Student: The target is aldose 1-epimerase from Vibrionaceae: MTEAPYLDGQKANIVHLVNSHGVTASLMDIGATWLSFSAPVNDENRELLIRAKDMQAYLEQQAYLGATVGRFANRIAKGKFSLNGIDYTLPVNNGANSLHGGEVGFDKKRWAVVSQSDSSVVFGLHSVDGEQGYPGNMNVEVCYELTDDNALVISYFASCDKDCPINLTNHAYFNLSQSGESGIARKHTMQVLAQHYLPVSENLIPTGELKPVAGTSFDFLQPKLIEQDFMSDNDQAIASGYDHCFVFNERHCDGATRVATLISPEHDIKMHVKTTKPGMQCYTGNFLAGIQGYDKQYQNNDGVALETQYFPDAPNQPQWESRNPVLKAGESYRHTTVYQLEW

The starting minibinder is: MRYLTEEEFERFKEEVRRFFEGNFDGILTDEQQEQLFEILEDWLRNGGEDYEELQEEVREFLRERLGEIDFYRVWYQLQQFMNNIRFRLKHR

A model of the two together, with the target as the first chain:
């Protein structure tokens, strides 16, 4: 990451975090990107993230590996929304839709390193009015903190001088296994404490329905091997695997209640998810093939992303008012997601 | 946008080959993949100019050869891939 310059002619700045138990993380200022998460499983360091090999591979990949995504994570239908009687047009960069903040999203920005310690870093970004079609001058901070409870805590803060849709997430892909075998994400056991999910149409936009998971391949209320029901119905076929938003009970979205767990194929490490966000995209890495990773050339399903978020297309879904993330001018956006290790 | 150096051109060609080999097997035939590769190669030799024409040519190629679901699977990924290359060409 540090040998080749980014597109602005400067090398990426890497920040290393460590806790008292030998858990480590590394971050870079390009995209405020989570590069590594390592724990001493059975007295050997185990890398838990897939990541680009170097800056050239980071520039080539389209999977947003470990990046902070914004202003609006996931899709906005047709790249259009209305807010306060004004129609906005965003870049259409994913078929007919706007995806992950547009052609030059937060993942492509160099963030400032605002502060750091041995166990934390704060990245800051200023996004000007009109950037990628979004209204208002927005200031964003992302704090990564590695705790002595063996958790990486990601905290998001933003303010804007105009009303603007906002939905910030991290797009890390996990492989908790020692093995790098192809399709290893499907060999993980996953539990998602969500009673509903958002089905999508063929254009990958939510239909607007909150569909019960019961009786479907999306039932992860009990721990289940991801491979067990993989591609077993039309809702997955449309997305080439799992790539859907799971809907949490609002009372559990407090940043302290466990809402999901990912378990390594070896059953020797678990990762628990806690969040203030109302949903989480579970994405089985359905188009990773060809990415030059730090350890191998990736194949599809070599990592699973767990992206806590507001709902995709929410600016166009008025029925989701309480889960429609419009940041009002003068107000603060505050969200936290916790990835806590247990081994 | 400036013309690519030979080294830059070969790097992009390898990138395109890696992208196709893993993502479109079972959806596009080997012949169809080679035809798409040639379209992208010609665009790269032109320094990445005329992007709207490239998008239309690729979209029509896919629409003529794929059913609706396979068209969305391939077009969305390929358009995003081309957008990324274009972004890097404009900022190198």
């Amino acid at each position: 990451m540090t040998e080749a310059p980014y597109l602005d002619g400067q090398k990426a700045n890497i920040v290393h975090l460590v806790n008292s138990h030998g858990v480590t993380a590394s971050l870079m200022d390009i995209g405020a990107t989570w590069l590594s998460f390592s724990a001493p499983v059975n007295d050997e360091n185990r890398e838990l993230l897939i990541r680009a090999k170097d800056m050239q591979a980071y520039l080539e990949q389209q999977a947003y590996l470990g990046a902070t995504v914004g202003r609006f994570a996931n899709r906005i239908a047709k790249g259009k929304f209305s807010l306060n009687g004004i129609d906005y047009t965003l870049p259409v960069n994913n078929g007919a839709n706007s995806l992950h903040g547009g052609e030059v999203g937060f993942d492509k920005k160099r963030w400032a390193v605002v502060s750091q310690s041995d166990s934390s870093v704060v990245f800051g970004l200023h996004s000007v009015d009109g950037e990628q079609g979004y209204p208002g001058n927005m200031n964003v901070e992302v704090c990564y903190e590695l705790t002595d409870d063996n958790a990486l805590v990601i905290s998001y803060f933003a303010s804007c001088d105009k009303d603007c849709p906002i939905n910030l997430t991290n797009h890390a892909y996990f492989n908790l296994s020692q093995s790098g075998e192809s399709g290893i994400a499907r060999k993980h056991t996953m539990q998602v404490l969500a009673q509903h999910y958002l089905p999508v149409s063929e254009n990958l936009i939510p239909t607007g329905e909150l569909k019960p998971v019961a009786g479907t391949s999306f039932d992860f209320l009990q721990p289940k091997l991801i491979e067990q029901d993989f591609m077993s119905d039309n809702d997955q076929a449309i997305a080439s695997g799992y790539d859907h938003c799971f809907v949490f009970n609002e009372r559990h979205c407090d940043g302290a209640t466990r809402v999901a767990t990912l378990i390594s194929p070896e059953h020797d490490i678990k990762m628990h998810v806690k969040t203030t966000k109302p949903g989480m995209q579970c994405y089985t890495g359905n188009f990773l093939a060809g990415i030059q990773g730090y350890d191998k050339q990736y194949q599809n399903n070599d990592g699973v992303a767990l992206e806590t978020q507001y709902f995709p297309d929410a600016p166009n879904q008025p029925q989701w008012e309480s889960r429609n993330p419009v940041l009002k001018a003068g107000e603060s956006y505050r969200h936290t997601t916790v990835y806590q290790l247990e081994w | 946008m400036r013309y690519l150096t030979e080294e830059e051109f070969e790097r992009f060609k390898e990138e395109v080959r890696r992208f196709f080999e893993g993502n479109f097997d079972g959806i596009l035939t080997d012949e169809q993949q080679e035809q798409l590769f040639e379209i992208l190669e010609d665009w790269l030799r032109n320094g990445g100019e005329d992007y709207e024409e490239l998008q239309e040519e690729v979209r029509e190629f896919l629409r003529e050869r794929l059913g609706e679901i396979d068209f969305y699977r391939v077009w969305y990924q390929l358009q995003q891939f081309m957008n990324n290359i274009r972004f890097r060409l404009k900022h190198r």

All structures and binding effects here come from computation rather than measurement.

The first trial makes E15Q, I27L and R88Q in the binder. E15 and R88 lie against target E60, R88 also hydrogen-bonds to target L59's backbone, and loop residue I27 has no lasting contact. Is this variant predicted to bind less well than the start?

Tutor: No, better, and it becomes the working design. Q15 still rests on target E60, Q88 only grazes that area, and L27 stays off the target. Removing a negative charge beside E60 may help, though no mutation is tested alone.

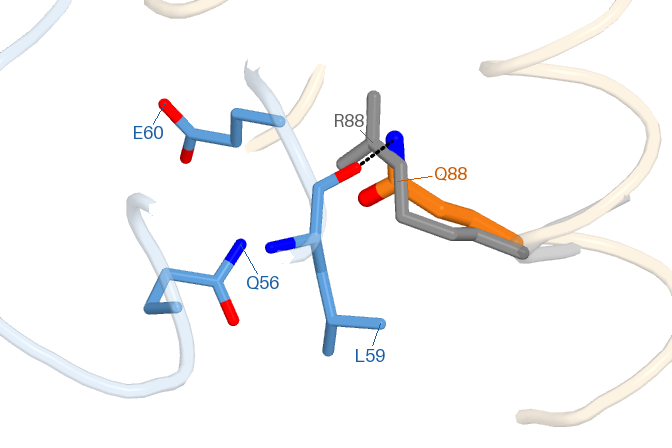
R88Q near target Q56, L59 and E60, with the old side chain gray, the new one orange and target residues blue. Only one of the repeated predictions is pictured each time, with dashes for its possible hydrogen bonds; only those that persist from model to model count as bonds in the text.

Student: In helix 4, Y72 leans on target E202 and N83 hydrogen-bonds to target N93's backbone. Is predicted binding gained or reduced with Y72K and N83F?

Tutor: Greatly reduced. K72 forms a salt bridge with target E202, and F83 trades its bond for contact with target E103. Binder Q80 also loses its bond to target N94. The lost hydrogen bonds may outweigh the new charge pair.

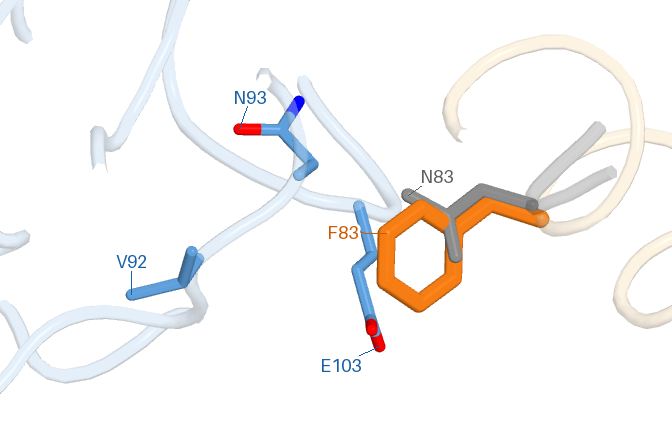
N83F near target V92, N93 and E103.

Student: Binder Y76 contacts target loop residues N94, G95, N97, N203 and L204, while H91 touches target L7. What do Y76N and H91Y do to the complex's modelled strength?

Tutor: Nothing notable, so the working design stays. N76 hydrogen-bonds with target N94 and G95, and Y91 still touches L7. Polar bonds may make up for the missing ring at 76.

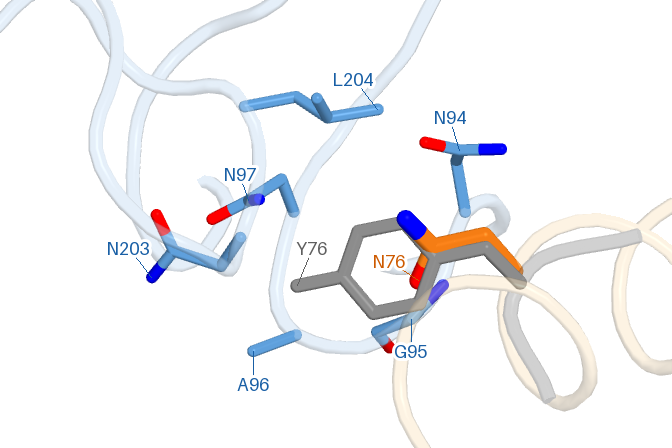
Y76N near target N94, G95, N97, N203 and L204.

Student: Q15E and Q88R restore starting residues where the glutamines touch or graze target E60. Is this variant expected to bind less well than the working design?

Tutor: Yes, less well. R88 lies against target L59 and E60, and E15 again puts two acids together, a plausible penalty. Since binder L27 remains, the earlier gain seems to owe something to position 15, 88 or both.

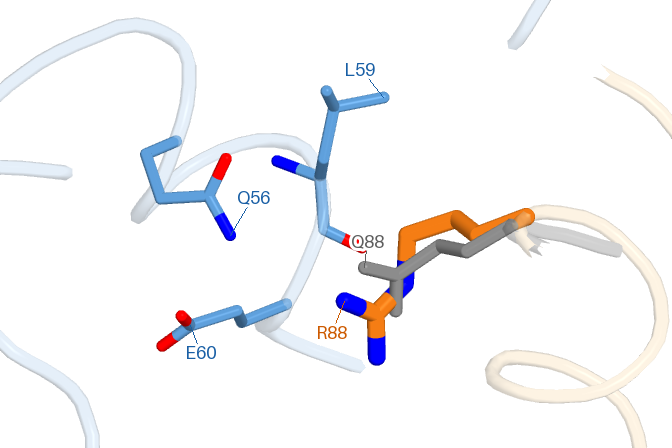
Q88R near target Q56, L59 and E60.

Student: R18 in helix 1 forms a salt bridge with target E60 and touches Q292, while binder W75 brushes target G95. Is computed binding gained or reduced with R18Q and W75R?

Tutor: Sharply reduced. Neutral Q18 only skims target A289, G290 and Q292, and binder R75 still just brushes G95. Losing the salt bridge is the likelier cause, though W75R may contribute.

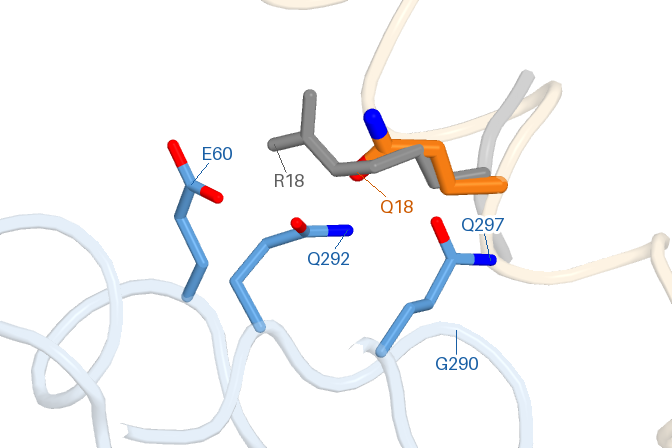
R18Q near target E60, G290, Q292 and Q297.

Student: Binder N23 touches target F287 and bonds to A289's backbone, W75 grazes target G95, and F81 rests on target Q62 with a backbone hydrogen bond. What do N23W, W75S and F81S do to the complex's predicted strength?

Tutor: They weaken it greatly. W23 and S75 hold no contact, S81 hardly reaches target Q62, and binder Q77 and Q80 lose bonds to it too. Both the Q62 and A289 patches appear to loosen, so no single mutation takes the blame.

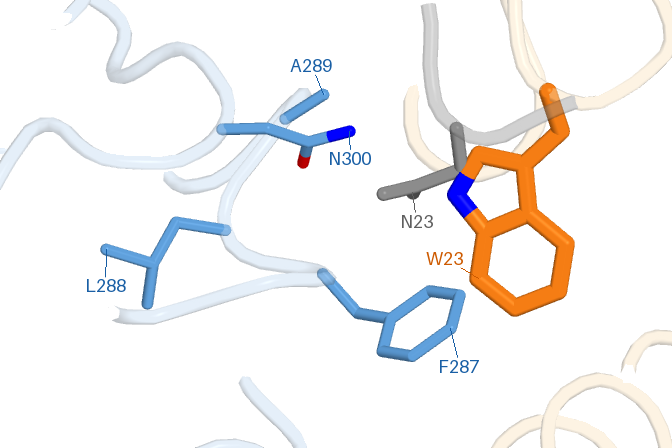
N23W near target F287, L288, A289 and N300.

Student: Next come Y72A and Q79N. Y72 sits against target E202, and Q79 bonds to the backbone of target N94 and G95. Is this variant predicted to bind less well?

Tutor: No, better, and both mutations carry forward. A72 scarcely reaches target E202, while N79 keeps the G95 bond and also nestles against that glycine. The shorter amide may suit this loop, but its effect isn't isolated.

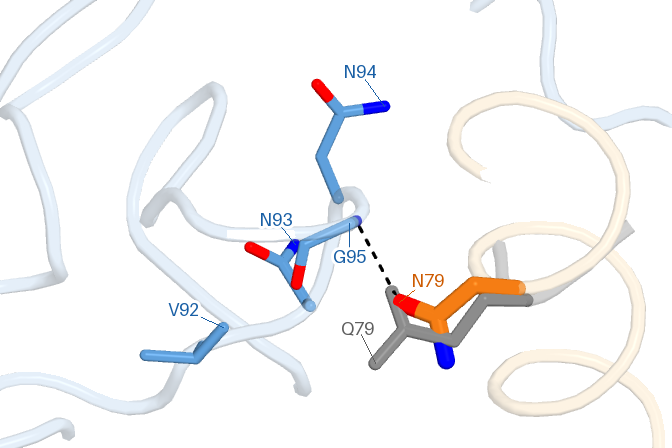
Q79N near target V92, N93, N94 and G95.

Student: Binder Y76 spans the target's N94 and N203 loops, and F87 lies against target L7, V104 and K108. Is modelled binding gained or reduced with Y76W and F87Y?

Tutor: Heavily reduced. Y87 keeps the same neighbours, but W76 retains only target L204. The bulkier ring probably fits poorly between the loops, although the added hydroxyl at 87 could also cost something.

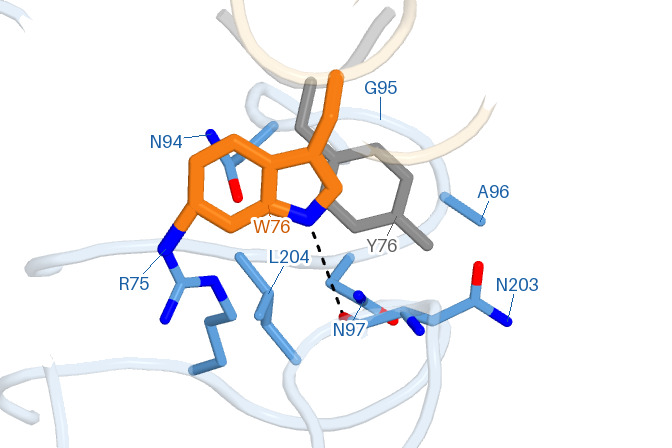
Y76W near target N94, G95, N203 and L204.

Student: Binder F19 lightly touches target Q62 and A289, and N84 bonds to the backbone of target L59 and E60. What do F19Y and N84M do to the complex's computed strength?

Tutor: They weaken it substantially. Y19 gains a hydrogen bond to target Q62, while M84 rests on target K108. Methionine cannot replace the amide's bonds to the backbone, which may explain the loss.

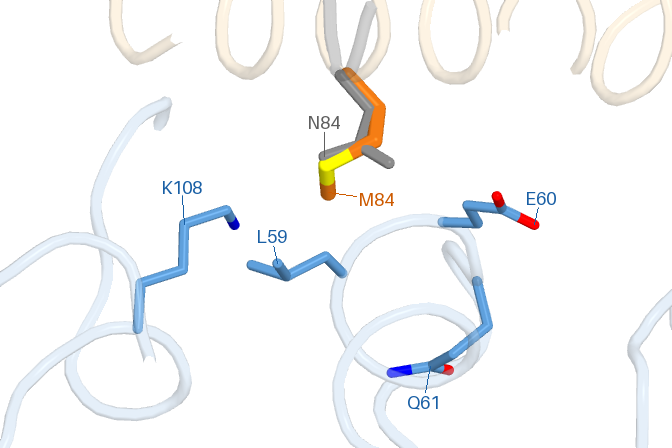
N84M near target L59, E60, Q61 and K108.

Student: Now take F24M, I69W and R73N. F24 touches target F287, I69 touches target I238, and R73 bonds to target A237 and S240. Is this variant expected to bind less well?

Tutor: Yes, far less well. W69 stays on target I238, but M24 loses contact and N73 keeps only the S240 bond. Binder G22 and N23 lose contacts too. Shortening residue 73 and disturbing the region around 24 are both plausible causes.

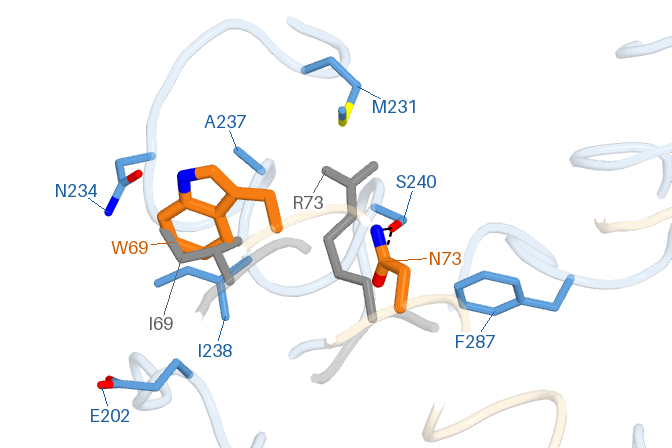
R73N and I69W near target A237, I238, S240 and F287.

Student: In helix 4, A72 grazes target E202 and V74 has no stable partner on the target. Is predicted binding gained or reduced with A72Y and V74H?

Tutor: Gained, making this the working design. Y72 returns to target E202, and H74 meets target F287. Binder R73 now pairs with target D243 and bonds to Y283, despite nearing the target's positive R75. Since an earlier gain came with removing Y72, the new ring contact at 74 is an attractive but unproven explanation.

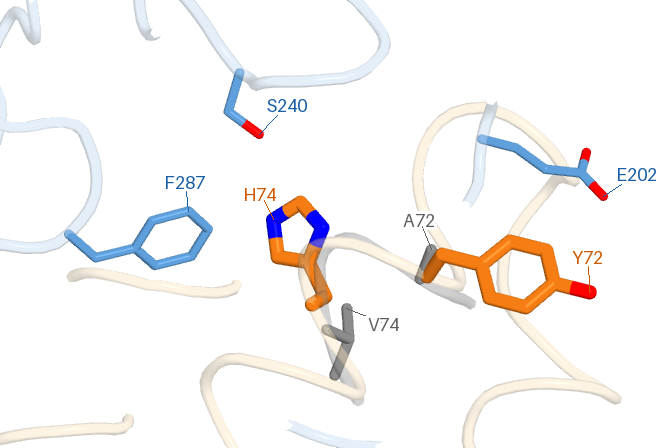
A72Y and V74H near target E202, S240 and F287.

Student: R65 in helix 3 makes no lasting contact, while Y76 lies against target N94, G95, N203 and L204. What do R65H and Y76H do to the complex's modelled strength?

Tutor: They weaken it. H65 stays off the target and H76 keeps those neighbours, but binder G22 and N23 lose bonds to target N300, as does R73 to target Y283. The smaller ring may subtly shift how the binder sits.

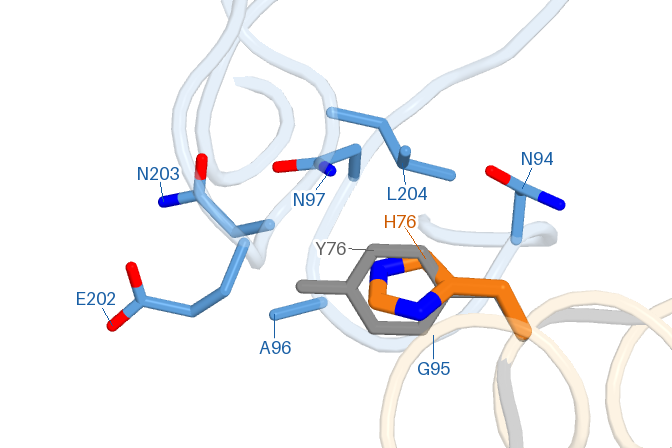
Y76H near target N94, G95, N203 and L204.

Student: Another trial pairs Y76H, at those same target loops, with G67P, at a binder loop glycine with no regular contact. Is this variant predicted to bind less well than the working design?

Tutor: Yes, much less well. P67 stays off the target, and the interface changes much as in the previous trial, so contacts don't explain the larger drop. Rigid proline may strain the loop leading into helix 4.

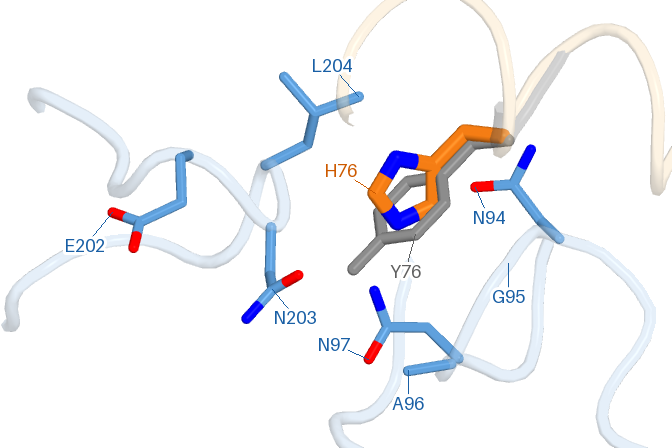
Y76H among target N94, G95, E202, N203 and L204.

Student: Binder Q80 hydrogen-bonds to target Q62, Y64 and N94, a helical turn from Y76 and its loop contacts. Is computed binding gained or lost if we first consider R73K, Q80G and Q88E, given that R73 bonds to target A239, D243 and Y283, and Q88 grazes target Q56, L59 and E60?

Tutor: Greatly reduced. The variant has no reliable predicted placement, so its contacts can't be read. Glycine removes Q80's amide and can destabilize a helix, lysine lacks arginine's broad bonding group, and E88 could repel target E60. Any of these may contribute.

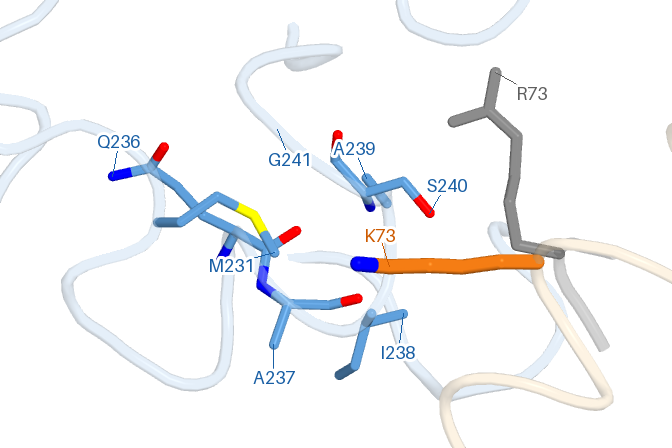
R73K, with the variant laid onto the earlier design's pose, near target A237, I238, A239 and S240.

Student: With binder Y76 still against the target's N94 and N203 loops, and Q80 bonded to target Q62, Y64 and N94, what do Y76H and Q80K do to the complex's predicted strength?

Tutor: They weaken it severely. H76 keeps its neighbours, but K80 holds only target Q62, and a new salt bridge from binder R86 to target E103 doesn't compensate. Glutamine both donates and accepts hydrogen bonds, whereas lysine's side chain only donates, which probably adds to any cost of Y76H.

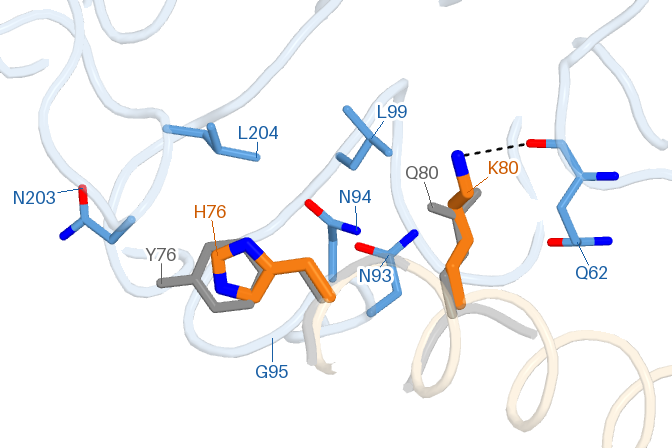
Y76H and Q80K near target Q62, N94, G95, N203 and L204.

Student: Which design comes out best overall?

Tutor: The one carrying E15Q, I27L, V74H, Q79N and R88Q, predicted to bind far better than the start, with a confidently modelled interface: MRYLTEEEFERFKEQVRRFFEGNFDGLLTDEQQEQLFEILEDWLRNGGEDYEELQEEVREFLRERLGEIDFYRHWYQLNQFMNNIRFQLKHR

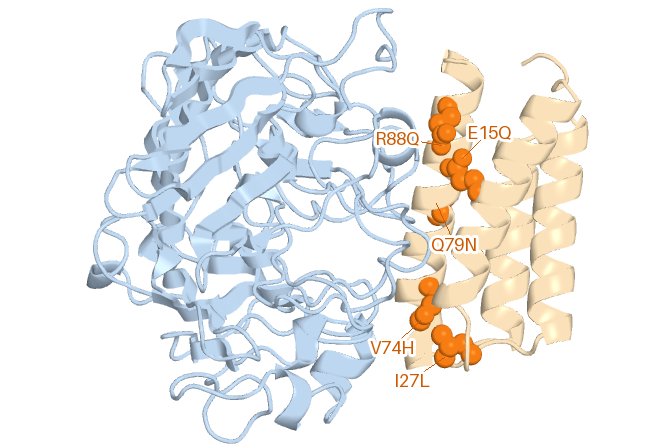
The final complex, with the target pale blue, the binder pale orange and side chains that differ from the start as orange spheres.

Student: What does this target want from a binder?

Tutor: The predictions favor a largely polar helix 4, though grouped mutations make each preference an inference. Amides at binder 79, 80, 83 and 84 bond to the target's backbone around L59 to Q62 and N93 to G95, and arginine at 73 reaches target D243. Rings supply packing: H74 on target F287, Y76 between the target's loops, and F87 on target L7, V104 and K108. In helix 1, they favor neutral Q15 and positive R18 beside target E60, with a small amide at 23 for target A289 and N300.

They disfavor acids facing target E60, hydrophobic replacements for the bonding amides, lysine or glycine at 80, shorter residues at 18 or 73, and proline at 67. At 76, asparagine appears tolerated, while variants with tryptophan or histidine fare worse. A new salt bridge seems a poor trade for existing hydrogen bonds.